User: What is the target, and where does this 63-residue minibinder sit on it?

Target: MSDWLEIALPYPPSVNHYWRHTRNGRHYISEKGQAFREQVVEICKQFDPFKGAVQTVLQVYYPDKRRRDPDNLEKALWDALTIGGLIEEDHNQILVDKRMITAGFKKGGMIILKIRDYGNA

Starting binder: NPKRVLPINLGGETILMPAAQFLDFADDRIEQVKEIGEENLSPHEKEVYRDILKAYPKVEALQ

Predicted structure:
């Protein structure tokens, strides 16, 4: 049984602040979204990539007590982890077993990612 | 280097945290514990809090 790797990650900006929209209907990553992505990429560089399917647990410390859609947080996070190379892809054949737990509150927010090879875990 | 990921032992688990992120997390928790009162923490919360206090100067010295 593989041990979990536990990594602290920054809390992503909200969807409304992650993307900018052009007048032509295109959209691009905002300054806040880019800063988040760069932070995650820098963290990812310090670890060997996981190859193949992974098991994950996200322990989320929300920045305040407002109600939020957890799907928006996950999308930004999995995308950044893929760009940073920690996981190969962010689809159902890689993220085969994922949990998300509300762990508490912390000013500015924080995420603890627990991750290991899925295999015979 | 505030971006360097460091192994931080908290309550029996090792969490890999950027130094700057740990210091921010620790500052916030210390403030929370002042409000709550250390005597009102559970045994596990006390263990984690003591681990935070032990790690703080070591991580700060690496800045």
């Amino acid at each position: 049984m593989s041990d979990w790797l536990e990594i602290a990650l920054p809390y992503p900006p909200s969807v409304n602040h992650y993307w900018r929209h052009t007048r032509n209907g295109r959209h691009y990553i905002s300054e806040k979204g880019q800063a988040f992505r760069e932070q995650v990429v820098e963290i990812c560089k310090q670890f060997d990539p996981f190859k193949g399917a992974v098991q994950t647990v996200l322990q989320v410390y929300y920045p305040d007590k407002r109600r939020r859609d957890p799907d928006n947080l996950e999308k930004a996070l999995w995308d950044a982890l893929t760009i940073g190379g920690l996981i190969e892809e962010d689809h159902n054949q890689i993220l085969v077993d994922k949990r998300m737990i509300t762990a508490g509150f912390k000013k500015g927010g924080m995420i603890i990612l627990k991750i290991r090879d899925y295999g015979n875990a | 280097n505030p971006k360097r990921v460091l192994p931080i032992n908290l309550g029996g688990e090792t969490i890999l945290m950027p130094a700057a992120q740990f210091l921010d997390f620790a500052d916030d928790r210390i403030e929370q514990v002042k409000e709550i009162g250390e005597e009102n923490l559970s045994p596990h919360e006390k263990e984690v809090y003591r681990d935070i206090l032990k790690a703080y100067p070591k991580v700060e010295a690496l800045q």

Advisor: The target is RusA, an endonuclease that resolves DNA crossover junctions. The site spans several strands, a helix and nearby loops, with a binder strand pairing against the backbone of target Glu6 and Ala8. All structures and binding changes here are predictions, not measurements. Each variant is compared with the template, the best design so far.

User: What does Q21K, in the binder's first helix, do?

Advisor: Predicted binding is reduced. Gln21 touches target Ala8 and hydrogen-bonds to the Leu9 backbone. The lysine variant has no reliable pose, so its contacts are unknown.

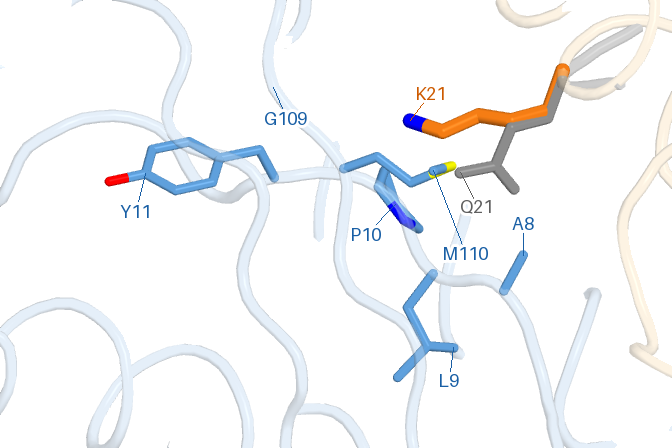
Q21K overlaid on the template pose near target Ala8 and Leu9, with the old side chain gray, the new orange and target residues blue. These views use one predicted model apiece and draw its polar contacts as dashes; a bond that most other predictions lack is treated as absent in the text.

User: And Q21V with the loop edit P18M?

Advisor: Predicted affinity falls. The edits replace both Gln21 and Pro18, which rests on target Ile43. The new pose is uncertain, and neither edit can be blamed alone.

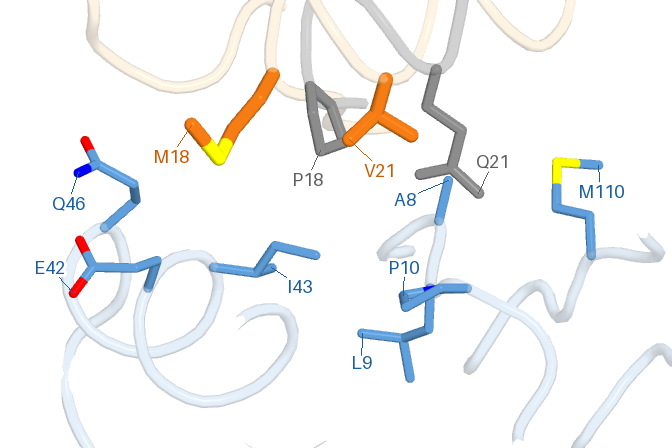
Q21V and P18M near target Ala8, Leu9 and Ile43.

User: What about F25T, in the first helix?

Advisor: This is expected to be a weaker binder. Phe25 lies against target Met110, which threonine may be too small to cover, though the variant cannot be placed confidently.

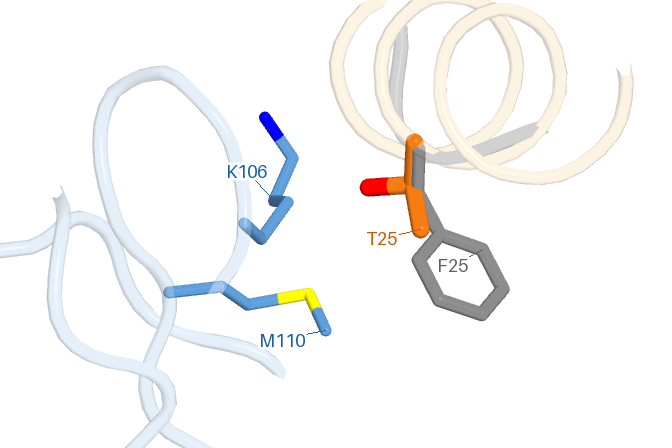
F25T overlaid on the template pose beside target Lys106 and Met110.

User: How does I15F, on the pairing strand, fare?

Advisor: It reduces predicted binding. Ile15 fits against target Glu6 and Ile112. A ring may be too bulky there, but no dependable pose confirms that.

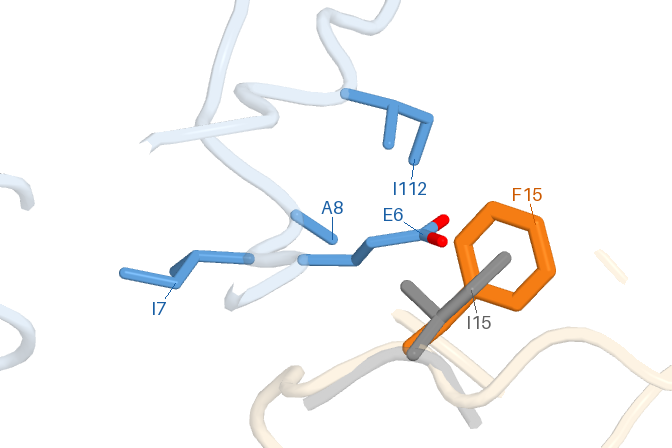
I15F overlaid on the template pose near target Glu6 and Ile112.

User: And K3Y, in the opening loop?

Advisor: Predicted binding is improved, and this becomes the template. Tyr3 keeps lysine's contact with target Glu42 and its backbone hydrogen bond to Gln46. It also reaches Gln39, so broader packing on the target helix may be the reason.

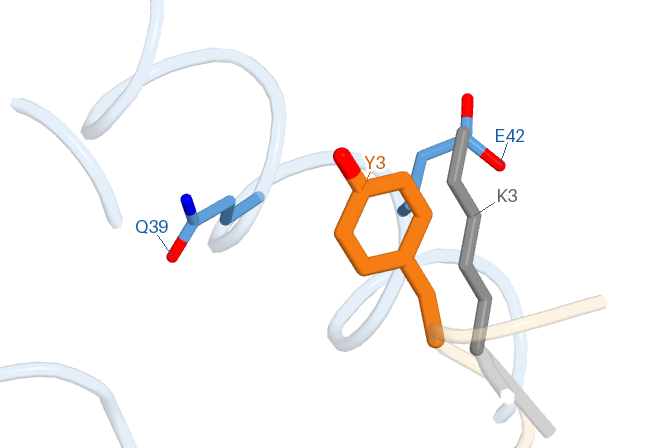
K3Y beside target Gln39 and Glu42.

User: What happens with Q21I?

Advisor: Predicted affinity rises sharply, and the edit is kept. Isoleucine gives up the hydrogen bond to target Leu9, but packs against Leu9 and Pro10 as well as Ala8 and Met110, suggesting that this patch prefers a nonpolar partner. Binder Tyr3 also gains a hydrogen bond to target Gln39.

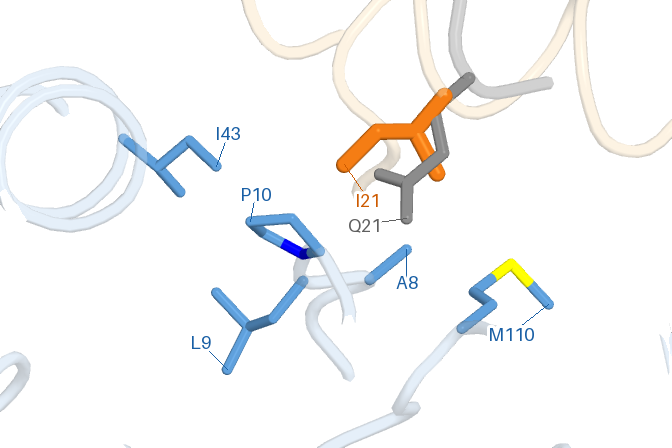
Q21I among target Ala8, Leu9, Pro10 and Met110.

User: And D24L, one helical turn along?

Advisor: Predicted binding is greatly reduced. Asp24 forms a salt bridge with target Lys106, whereas uncharged leucine finds no lasting partner.

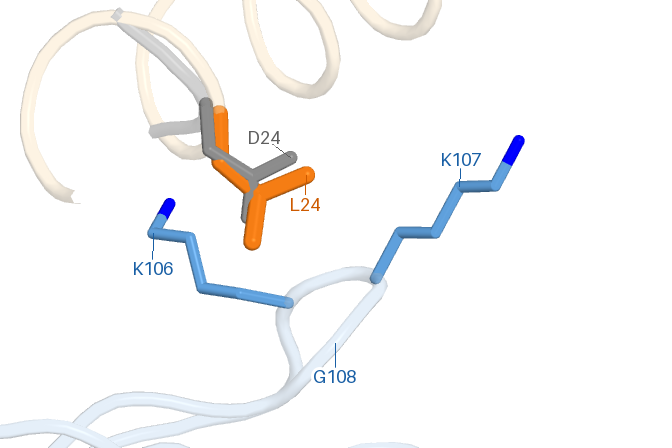
D24L near target Lys106 and Lys107.

User: What does F25M do?

Advisor: Predicted binding is essentially unchanged, so Phe25 stays. Both side chains touch target Lys106 and Met110, which suggests that nonpolar bulk matters more than a ring.

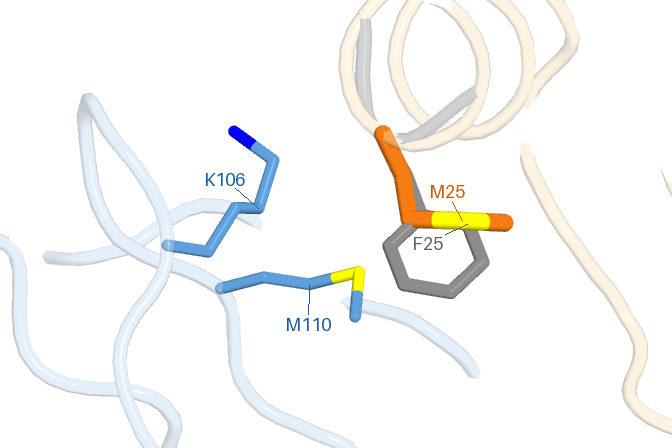
F25M beside target Lys106 and Met110.

User: How about I15W?

Advisor: A much weaker binder is expected. Tryptophan keeps the contact with target Ile112 but loses Glu6. Its broad rings probably fit beside the paired strands less well than compact isoleucine.

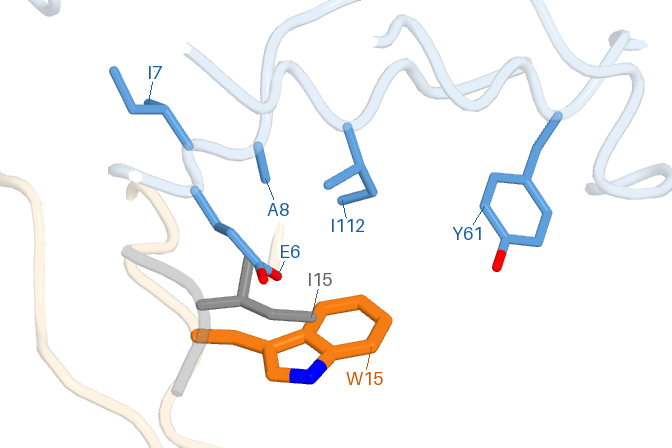
I15W near target Glu6 and Ile112.

User: And D24W?

Advisor: Predicted affinity falls steeply. Tryptophan reaches target Lys107 and Gly108, but that packing apparently cannot replace the salt bridge to Lys106.

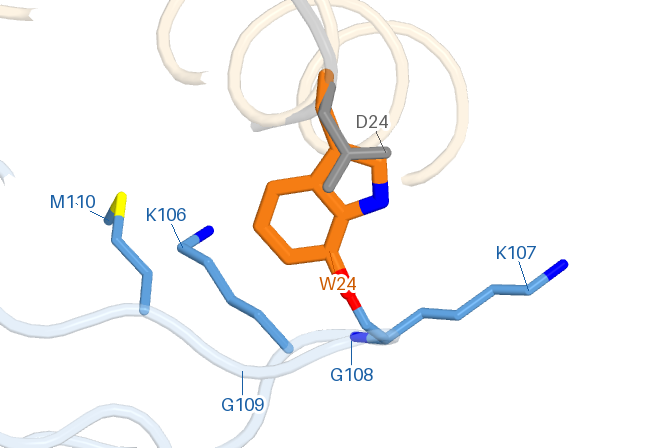
D24W beside target Lys106, Lys107 and Gly108.

User: What about V5S, in the opening loop?

Advisor: Predicted affinity holds about level, and Val5 stays. Serine loses valine's packing against target Gln46 and Phe47 but keeps the backbone hydrogen bond to Gln46, which may matter more.

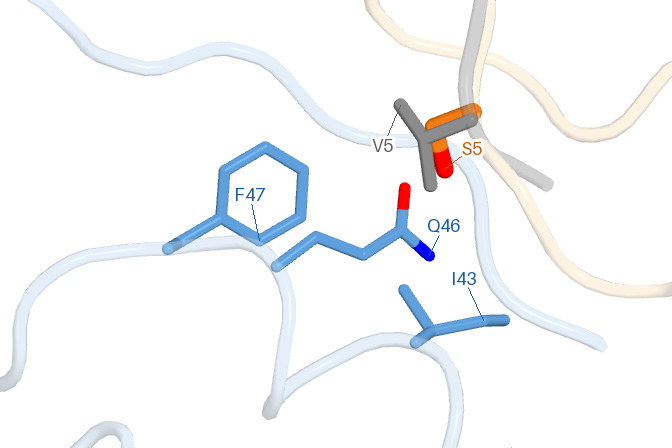
V5S near target Gln46 and Phe47.

User: And V5T together with D28W, in the first helix?

Advisor: The pair leaves predicted binding about the same and is not kept. Thr5 adds a hydrogen bond to target Gln46, while Trp28 extends the packing from target Lys106 to Tyr61 and Phe105. The contacts don't explain why no gain follows.

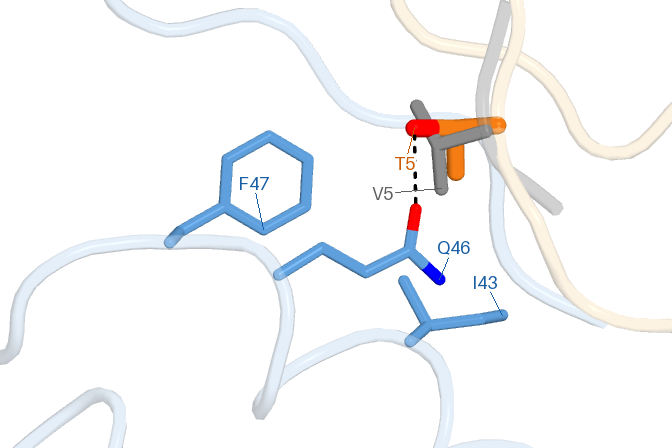
V5T near target Gln46 and Phe47.

User: What does I21M do?

Advisor: This is expected to be a stronger binder, and it becomes the template. Methionine touches the same four target residues as isoleucine, perhaps fitting them better through its flexibility. Elsewhere, binder Glu13 gains a salt bridge to target Lys114, and binder Met17 reaches target Met110.

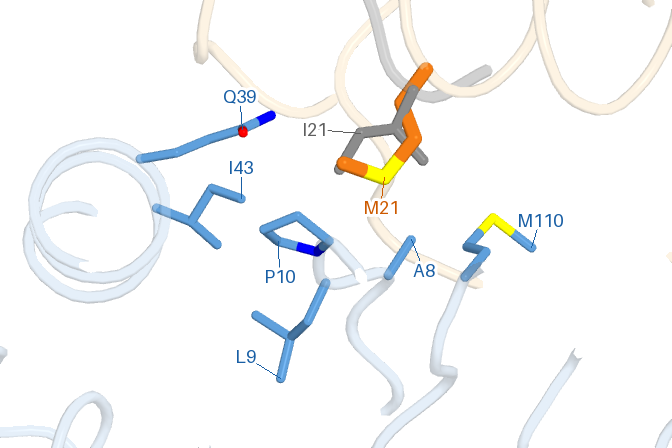
I21M among target Ala8, Leu9, Pro10 and Met110.

User: What about I15F on this template?

Advisor: Predicted binding is strongly reduced. Isoleucine's fit against target Glu6 and Ile112 again seems hard to replace, although the variant's pose is too uncertain to show why.

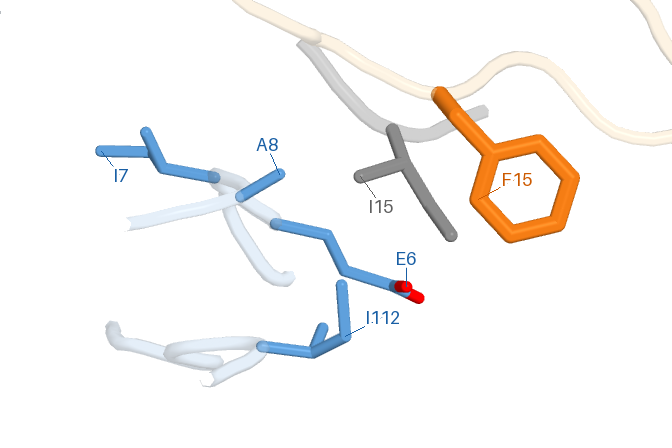
I15F near target Glu6 and Ile112.

User: And E13R, on the pairing strand, with P18T?

Advisor: Predicted affinity rises, and both edits carry forward. Glu13 pairs with target Lys114 but sits near the like-charged Glu6. Arg13 instead forms a salt bridge with Glu6 and a hydrogen bond to target Gln59. Thr18 touches target Ile43, as proline does. The charge reversal is a plausible cause, but no variant isolates it.

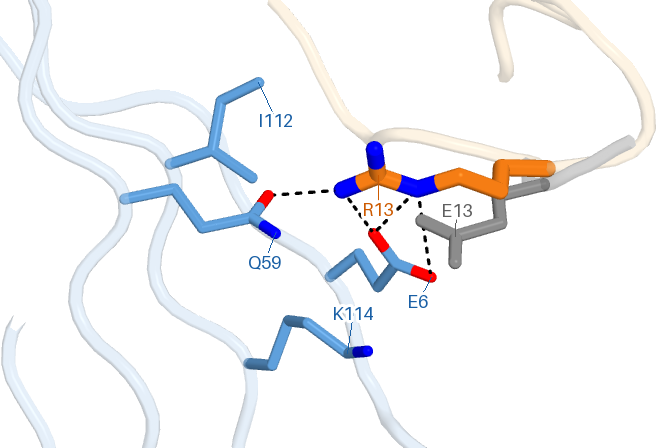
E13R near target Glu6, Gln59 and Lys114.

User: How does F25D fare?

Advisor: Predicted binding is reduced. Aspartate still touches target Lys106 and Met110 but loses Tyr61, and binder Asp28, Arg29 and Gln32 lose hydrogen bonds to the target loop's backbone. A small charged group probably seats the helix less well.

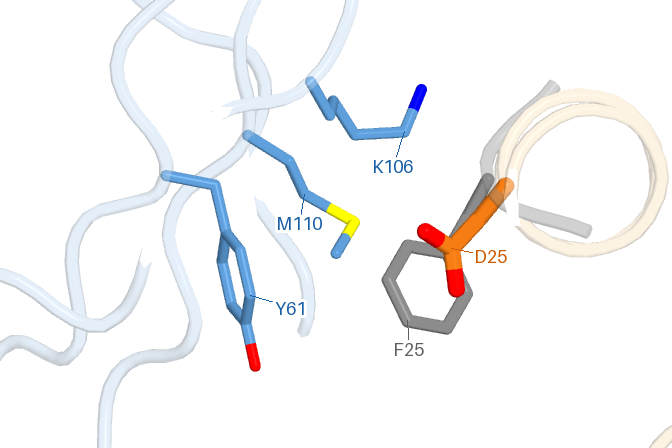
F25D beside target Tyr61, Lys106 and Met110.

User: And A61E, in the second helix?

Advisor: Predicted affinity is effectively unchanged, so the template stands. Neither alanine nor glutamate makes steady contact with the target.

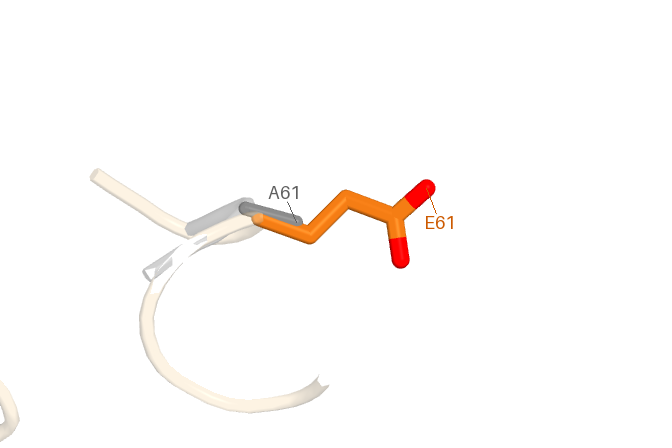
A61E, with no target residue close enough to draw.

User: Which design is best overall?

Advisor: The one carrying K3Y, E13R, P18T and Q21M, which has a confidently modelled interface and is expected to bind far more strongly than the start.

Final binder: NPYRVLPINLGGRTILMTAAMFLDFADDRIEQVKEIGEENLSPHEKEVYRDILKAYPKVEALQ

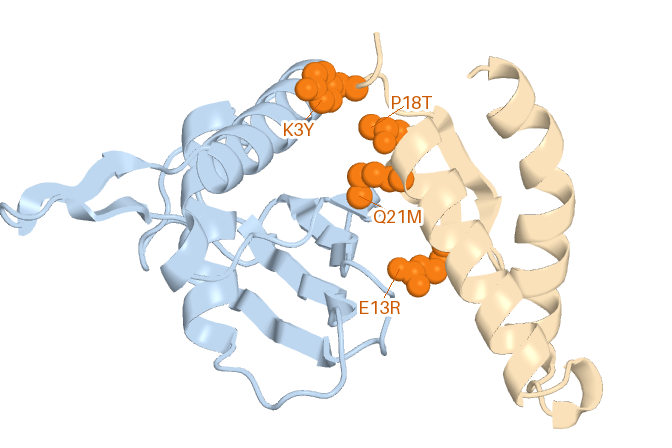
The final complex, with the target pale blue, the binder pale orange and side chains that differ from the start as orange spheres.

User: What does this target want from a binder?

Advisor: The predictions favor a strand paired through binder Leu16 with target Glu6 and Ala8, flanked by well-fitted side chains. Binder position 21 does best with methionine, then isoleucine, against target Ala8, Leu9, Pro10 and Met110. Position 15 favors isoleucine, position 24 an aspartate for target Lys106, and position 25 a large nonpolar residue such as phenylalanine or methionine. Tyrosine at position 3 helps along the target helix, and Arg13 with Thr18 is favored as a pair. Positions 5 and 61 tolerate the edits tried.

The predictions argue against aromatic rings at binder position 15, lysine at 21, small polar residues at 25, and trading the salt bridge at 24 for hydrophobic bulk.